# Recognition of a helical surface on a DUF6165 protein

A surface that mixes hydrocarbon with charge poses a double problem: a binder must cover the nonpolar patches while offering partners to the charged groups it shields from water. The largely helical site studied here, on a DUF6165 family protein from Alphaproteobacteria, had this character. The binder was an antibody Fv, numbered sequentially along each chain. Every structure and every gain, loss or neutral effect was estimated by computation, not measured.

Target sequence: MRLKIDVSPGEVIDKLVILSIKAAHIDAADKLAHVRREMAALEEVVGPVVRGHDALPPLIAELREINQALWDIEDALRVHEGKADFGPDFVARARLVYQTNDRRAAVKAKINDLLGSDIAEQKAYSV

Starting Fv: VH: EVQLVESGGGLVQPGGSLRLSCAASEFKFRNALMSWVRQAPGKGLEWVSVIYLLNLTLYADSVKGRFTISRDSSKNTLYLQMNSLRAEDTAVYYCARLDTPDNGVYWGQGTLVTVSS VL: DIQMTQPPSPLFASVGDRVTITCRASQSVLFYLAWYQQKPGKAPKLLIYKASNLQSGVPSRFSGSGSETEFTLTISSLQPDDFATYYCQQVFLALYTFGQGTKVEIK

Backbone model:
């Protein structure tokens, strides 16, 4: 069963990016096939949109690197946790989780602004 | 294991064109983050271009509009089409993979491009 | 573009010295910093990835530290094989830029 919902282009691209990172870490052929099918469905939707906008490639590249950073930070934190190693490196990486998520949200907002400027302004004004 | 082998380098006149190839082994090529890096004789390393998911591409300003990165996933091959070549494009060109599961960076051995009269 | 700045070449050192090479980014690259060793006529060899991780097969005398904008490659006791040029590269944002290189030469 497939459901249809309205989502922002930033959310679709973010999900596609996350799936691409997940696919790189999957060895099991049946799991990889499931991820690839989901990716193909999202690529069909978002591909035409992206090809029409020359300003999107740098933003999508940034979003990918940010999501890769989050993946790597969480992996590193799990290694530290397993060793009960809570020194300066652990603290530095833990602080990056929130900072990196803030950057992810900002890049998604820029993608949404570029593709549909009238939906962009749902931000906290303290920043 | 990832192995990358570049080919297609050679001597070409200014204003000419050349197409580099990078044959890749045994990896998930479809959405891989692949890059070209170059090194002019006696100079440092310079990033040239990258291709990633959706076959989106980015270029260094020095080559934008003249070079085109592309790939053929059925052949596990990355390409760099170089047009309107200039003397400053003379370099060894390396193919690189940046998004391996171990977060390592894999490099080819390079192919020499010489742009000279 | 993120500019990467290294100390000028050459850096003179003797066998047995502790050698440090710094790399400064013009903006934060988190921990996405790689270090390479290159000898004449050879392709670059990856030493360190993600700022502090030692690549397989690289001697333990090499180490990396730092994050964000300031990074250091350290050779704890320089060996004859370590006279080479060292490059840092940010791999956070395309245009995955390199430092200009730092050549370590015999004193």
């Amino acid at each position: 069963m497939r459901l249809k919902i309205d989502v922002s282009p930033g959310e679709v691209i973010d999900k596609l990016v996350i799936l691409s990172i997940k696919a790189a870490h999957i060895d099991a052929a049946d799991k990889l096939a499931h991820v690839r099918r989901e990716m193909a469905a999202l690529e069909e939707v978002v591909g035409p949109v992206v090809r029409g906008h020359d300003a999107l490639p740098p933003l999508i590249a940034e979003l990918r690197e940010i999501n890769q950073a989050l993946w790597d930070i969480e992996d590193a934190l799990r290694v530290h946790e397993g060793k009960a190693d809570f020194g300066p490196d652990f603290v530095a990486r833990a602080r990056l989780v929130y900072q990196t998520n803030d950057r992810r949200a900002a890049v998604k907002a820029k993608i949404n602004d570029l593709l549909g400027s009238d939906i962009a302004e749902q931000k906290a004004y303290s920043v | 294991e990832v192995q990358l082998v570049e080919s297609g380098g050679g001597l070409v006149q200014p204003g000419g064109s050349l197409r580099l190839s990078c044959a890749a082994s045994e990896f998930k090529f479809r959405n891989a983050l692949m890059s070209w890096v170059r090194q002019a004789p006696g100079k440092g390393l310079e990033w040239v271009s990258v291709i990633y998911l959706l076959n989106l591409t980015l270029y260094a300003d020095s080559v934008k509009g003249r070079f085109t990165i592309s790939r053929d996933s059925s052949k596990n091959t990355l390409y760099l089409q170089m047009n309107s070549l200039r003397a400053e494009d003379t370099a060894v060109y390396y193919c690189a993979r940046l998004d391996t599961p171990d977060n390592g960076v894999y490099w080819g051995q390079g192919t020499l491009v010489t742009v000279s009269s | 573009d993120i500019q990467m700045t290294q100390p000028p070449s050459p850096l003179f050192a003797s066998v047995g010295d502790r050698v440090t090479i710094t790399c400064r980014a013009s903006q934060s690259v988190l921990f996405y910093l790689a270090w390479y060793q290159q000898k004449p006529g050879k392709a670059p060899k990856l030493l360190i990835y993600k700022a502090s991780n030692l690549q397989s097969g690289v001697p333990s005398r090499f180490s990396g530290s730092g994050s964000e904008t300031e990074f250091t490659l350290t050779i704890s006791s320089l060996q004859p094989d370590d006279f080479a040029t060292y490059y840092c590269q940010q791999v956070f944002l395309a245009l995955y830029t390199f430092g200009q290189g730092t050549k370590v030469e015999i004193k």

Each mutant was made from the running best, initially this Fv, and compared with it.

## The VH loops around target L16 and E43

Predicted binding after VH Y52W and L54F was far worse than that of the running best. In CDR-H2, Y52 had hydrogen-bonded to the backbone of target P57 and rested against I60 and A61, while L54 met target L16, E43 and V46. The mutant could not be placed reliably. The added bulk may not have fitted, but neither substitution could be singled out.

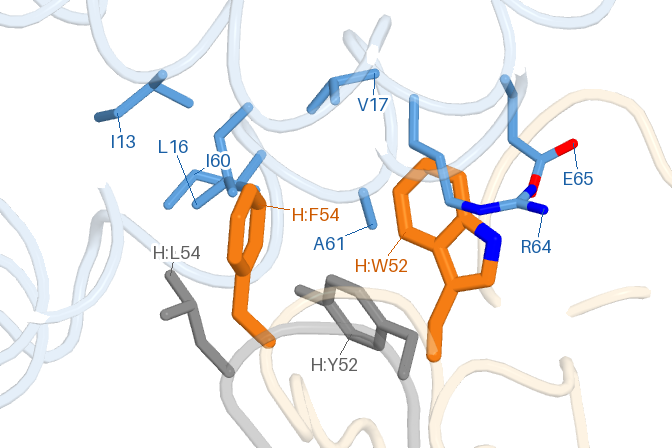
VH Y52W and L54F laid onto the earlier pose near target L16, I60 and A61, with old side chains gray, new ones orange and target residues blue. These views use one predicted model apiece and draw its polar contacts as dashes; the text follows the consensus of the predictions, so the two can differ.

When the binder took on VH N31Y and L53Y, the result was a predicted improvement in binding. In CDR-H1, position 31 traded a hydrogen bond to target E43 for one to R36, and covered A23, A24 and M39. Y53 kept the leucine's contact with target L16, gave up V17 and R64, reached S20 and M39, and hydrogen-bonded to E43. Tyrosine plausibly suited this mixed patch by combining a broad ring with a polar tip. Both substitutions were carried forward.

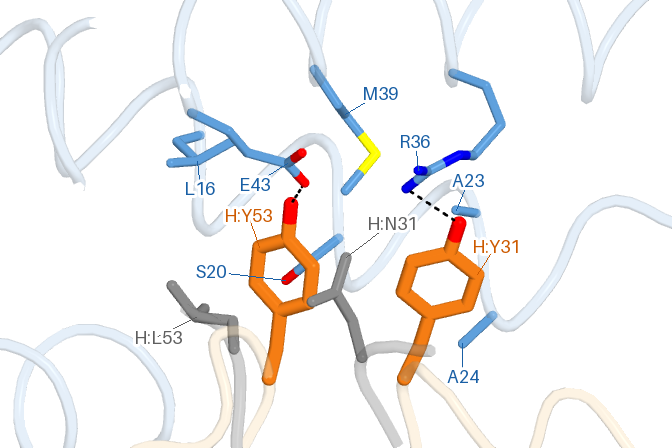
VH N31Y and L53Y beside target L16, A23, R36, M39 and E43.

## The rim of the site

Computed binding strength for VL A94T seemed lower than for the running best. The CDR-L3 alanine had made no lasting contact, whereas threonine reached target A61. Neighboring VL L93 lost target E65, however, suggesting that the branched side chain disturbed the loop.

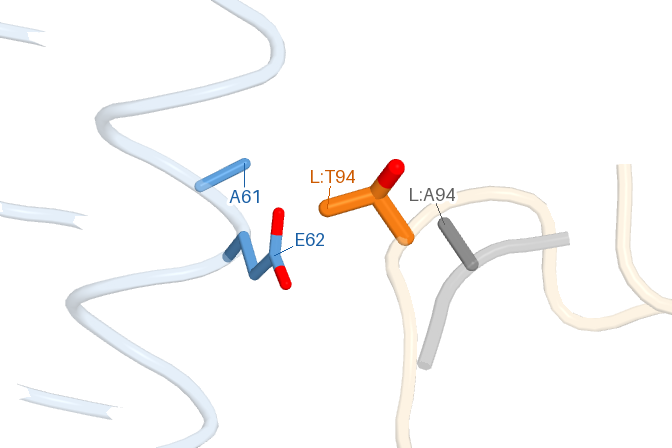
VL A94T near target A61 and E62.

Put simply, VH L58I with P101L made the modelled binder stick less tightly. Isoleucine only grazed target P58, against which leucine had rested. In CDR-H3, L101 met target H25 more fully than proline had, but VH D99 lost its salt bridge to target R64. Removing the proline may have loosened that loop.

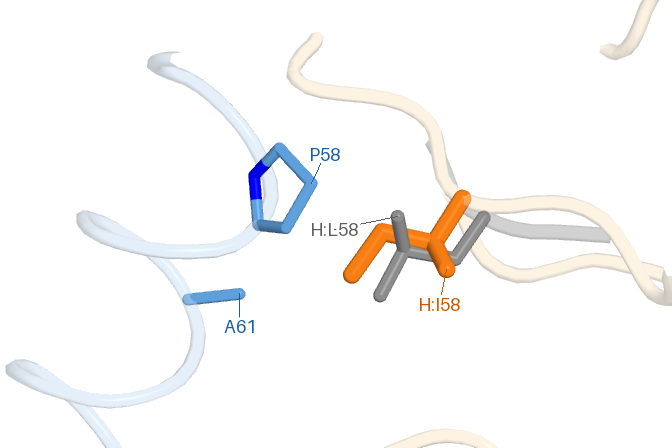
VH L58I near target P58 and A61.

The mutant combining VH K28T and VL L30V showed a large loss in predicted affinity. K28 had lain against target A24, hydrogen-bonded to the I26 backbone and paired with D27. The short, neutral threonine merely brushed target R36. V30, in CDR-L1, settled against target L96, which leucine had only skimmed. The lost lysine contacts were the likelier cause, though this was not isolated.

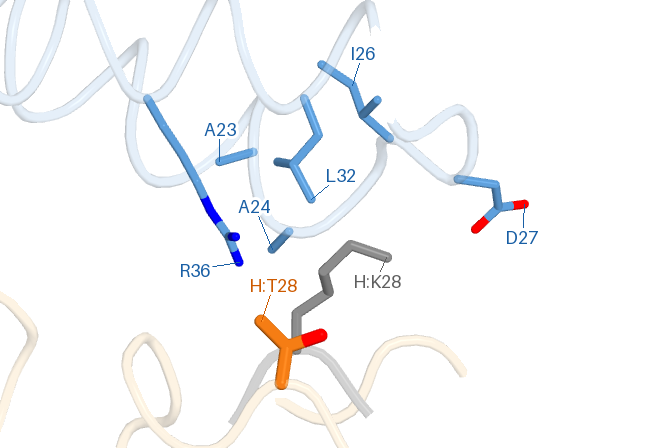
VH K28T beside target A24, I26, D27 and R36.

## The acidic helix from target E62 to D72

Predicted binding after VL Y32K was better than that of the running best. This CDR-L1 position kept its contact with target A69, while its hydrogen bond to D72 became a salt bridge. VL K50 had paired with that aspartate from the start, so a second positive charge apparently suited the acidic surroundings. The substitution was carried forward.

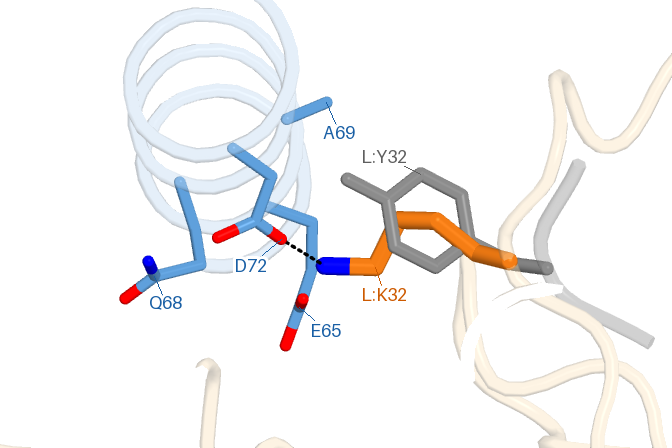
VL Y32K beside target A69 and D72.

Giving the binder VL L93F resulted in a large predicted loss of binding. Leucine had lain against target E62 and E65. Phenylalanine kept only E62, and VH Y52 also lost E65. The rigid ring may have fitted poorly beside these glutamates.

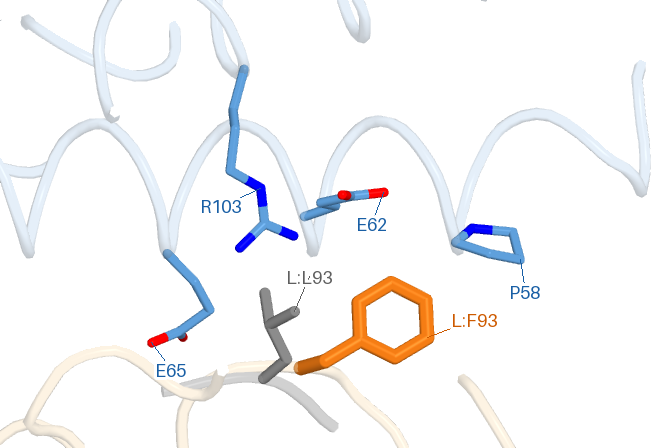
VL L93F near target E62 and E65.

Computed binding strength with VH Y52L and D99Y seemed lower than for the running best. L52 retained target A61 but not the tyrosine's contacts with R64 and E65. Y99 found no stable partner, forfeiting the salt bridge to target R64 and the contact with Q68. Removing the aspartate's charge from near target E65 and D72 evidently did not compensate.

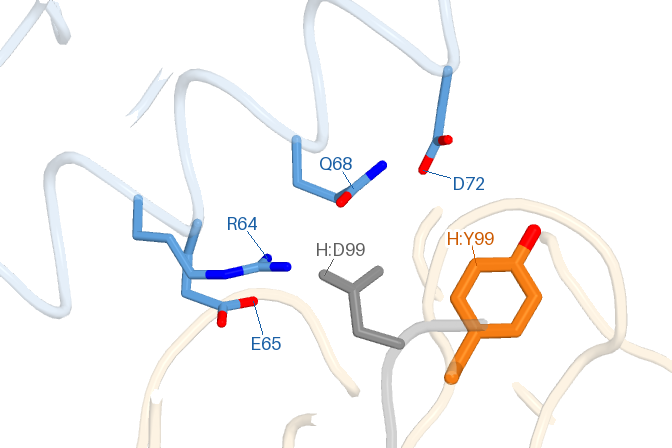
VH D99Y among target R64, E65, Q68 and D72.

## CDR-H2 and its neighbors

VH Y31W with Y53S left the modelled binder sticking about as tightly as before. W31 lost the hydrogen bond to target R36 but spread across A23, A24, L32, R36 and M39. S53 gave up the tyrosine's contacts, only grazing target S20, while VH L54 moved against target L16 and S20. These gains may have offset the missing ring. The mutant was not adopted.

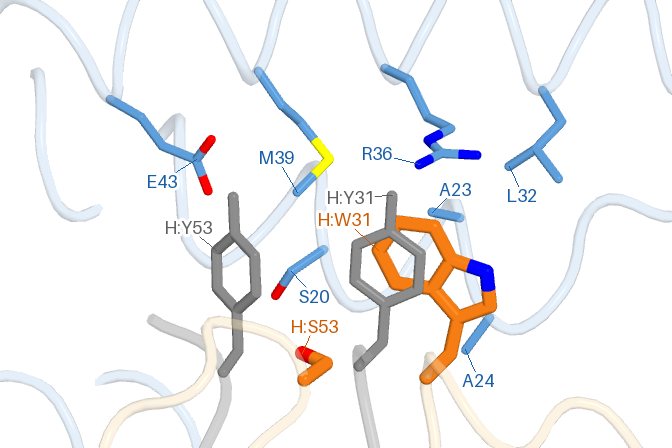
VH Y31W and Y53S near target S20, L32, R36, M39 and E43.

VH Y52W, modelled alone, gave a large loss in affinity. Tryptophan lay against target I60 and R64, abandoning A61 and E65. VL K32 and F92 lost target A69, and VL L93 lost E65, suggesting that the larger ring altered how the whole Fv sat.

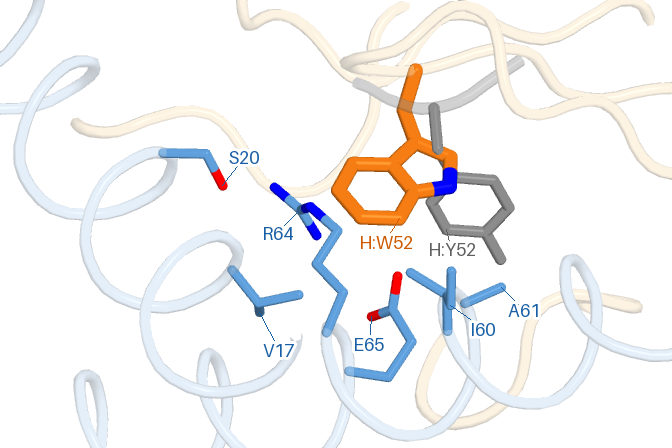
VH Y52W near target I60, A61, R64 and E65.

Predicted binding after VH L58W and VL L93Y was far worse than that of the running best. The leucines had rested on target P58 and on E62 and E65, respectively. With both made aromatic, no dependable arrangement emerged, so the contacts could not explain the loss.

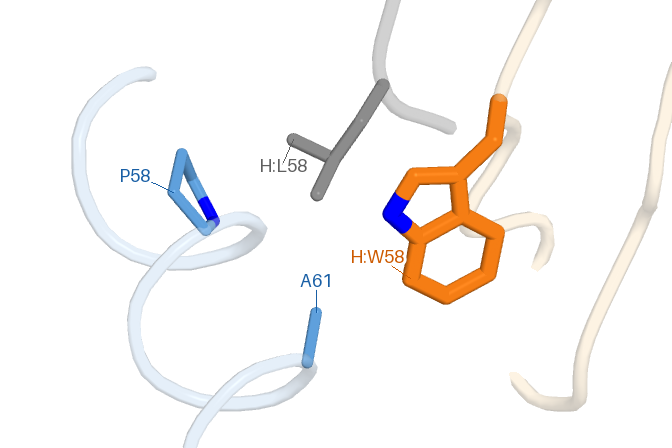
VH L58W near target P58 and A61.

Introducing VH Y53L and L58D brought a large predicted loss of binding. L53 met target V17 in place of the tyrosine's partners, and VH Y31 lost its hydrogen bond to target R36. D58 left target P58, whose nonpolar ring offered a carboxylate little. Either substitution could have contributed.

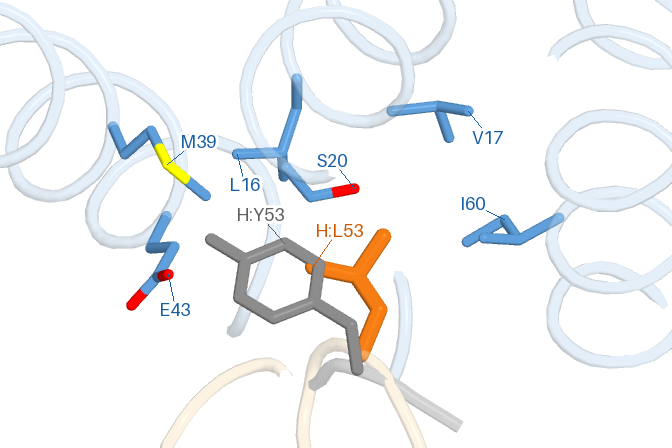
VH Y53L near target L16, V17, M39 and E43.

## CDR-H3 and the VL loops

Computed binding strength with VH T100A and VL L30V seemed higher than for the running best. Neither residue at VH 100 held a lasting target contact, while VL 30 shifted from target L96 to I73. These small changes did not clearly explain the gain, though they suggested that K28T had driven the earlier loss involving L30V. Both substitutions were carried forward.

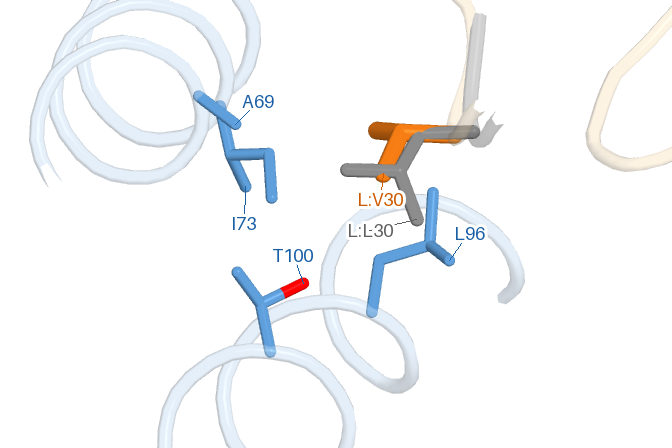
VL L30V near target A69, I73 and L96.

VH Y52W with P101R made the modelled binder stick less tightly. This time W52 preserved the tyrosine's contacts, including a hydrogen bond to target E65. R101 left target A24, hydrogen-bonded to the H25 backbone and paired with D27, but VH D99 lost its bridge to target R64. A new ion pair thus did not guarantee a net gain.

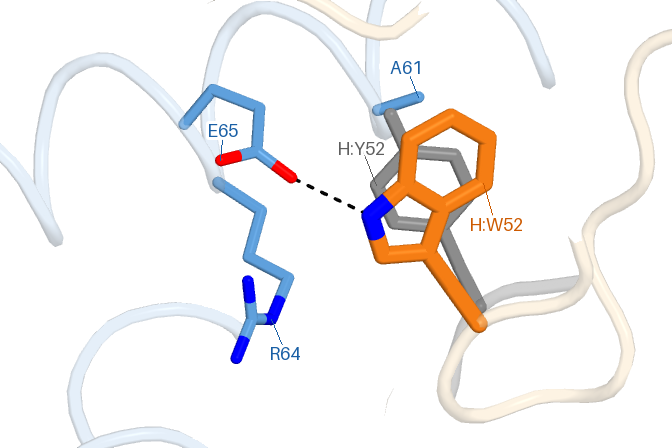
VH Y52W beside target A61, R64 and E65.

VL L93F, tried in this newer background, gave a large loss in predicted affinity. The ring kept the leucine's contact with target E65 and added E62 and I66. Losing E65 therefore could not account for both L93F results. Strain from the ring's shape was possible, but the contacts did not show it.

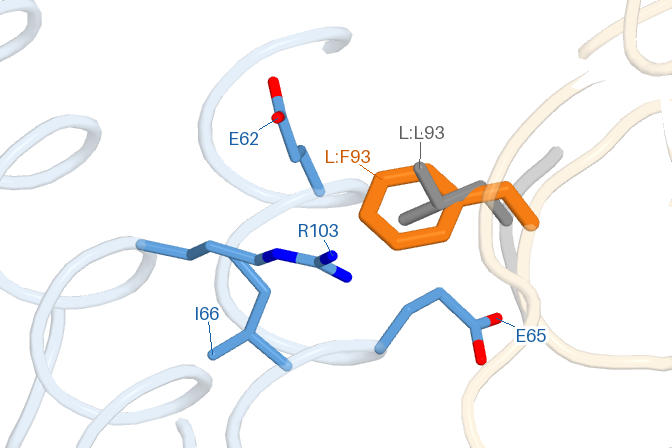
VL L93F near target E62, E65 and I66.

Predicted binding after VH L98V was on par with that of the running best. Neither side chain engaged the target steadily, which probably explained the tolerance. Leucine was retained.

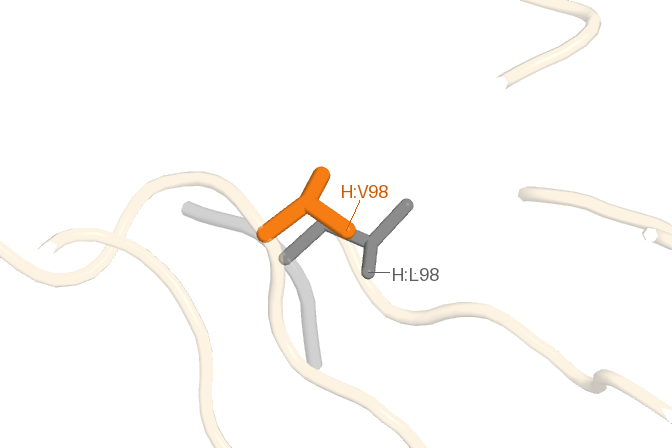
VH L98V, with no target residue close enough to be drawn.

Combining VH Y52W and P101Y resulted in a predicted loss of binding. W52 again kept the tyrosine's contacts. Y101 left target A24 and hydrogen-bonded to the H25 backbone, while VH K28 lost target A23, A24 and L32. The new ring at 101 may have displaced the lysine, although the tryptophan's share remained unknown.

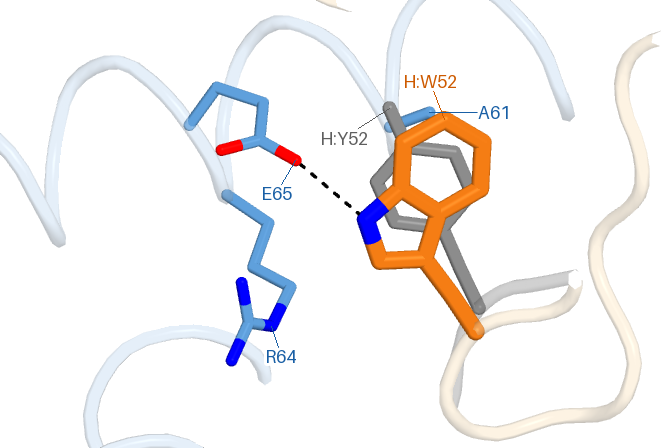
VH Y52W near target A61, R64 and E65.

## The assembled interface

The best design overall carried VH N31Y, L53Y and T100A with VL L30V and Y32K. Its predicted binding was far better than that of the starting Fv, and its interface was modelled with confidence.

Final Fv: VH: EVQLVESGGGLVQPGGSLRLSCAASEFKFRYALMSWVRQAPGKGLEWVSVIYYLNLTLYADSVKGRFTISRDSSKNTLYLQMNSLRAEDTAVYYCARLDAPDNGVYWGQGTLVTVSS VL: DIQMTQPPSPLFASVGDRVTITCRASQSVVFKLAWYQQKPGKAPKLLIYKASNLQSGVPSRFSGSGSETEFTLTISSLQPDDFATYYCQQVFLALYTFGQGTKVEIK

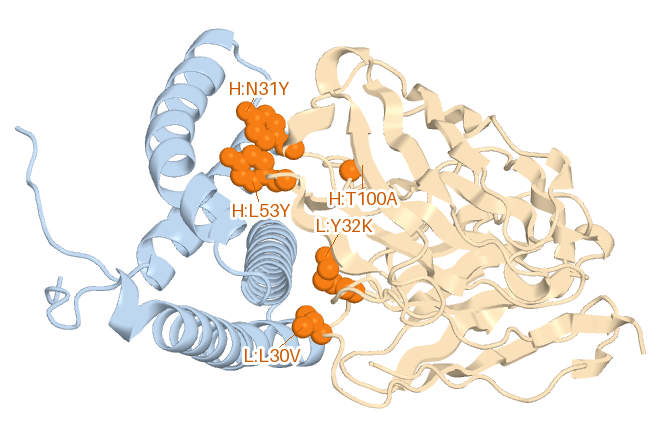
The final complex, with the target pale blue, the binder pale orange and side chains differing from the start as orange spheres.

## What the target asked of a binder

The predictions favored complementary charges: lysines at VL 32 and 50 for target D72, lysine at VH 28 for D27, arginine at VH 30 for E43, and aspartate at VH 99 for R64. Of these, only VL K32 was tested by a single substitution.

On the mixed patch around target A23, R36, M39 and E43, they favored tyrosines at VH 31 and 53, with tryptophan and serine an equivalent pair. Target E65 took hydrogen bonds from tyrosines at VH 52 and VL 96. Aliphatic side chains suited VH 58 against target P58, VL 93 against E65 and VL 30 against I73, with leucine preferred at the first two.

The clearest things to avoid were tryptophan at VH 52 and aromatic rings at VL 93, and threonine at VL 94 was also disfavored. Every mutant replacing VH K28, L58 or P101 lost predicted affinity, though always alongside another substitution. Extra contacts alone were a poor guide, since they often came as established ones were lost elsewhere.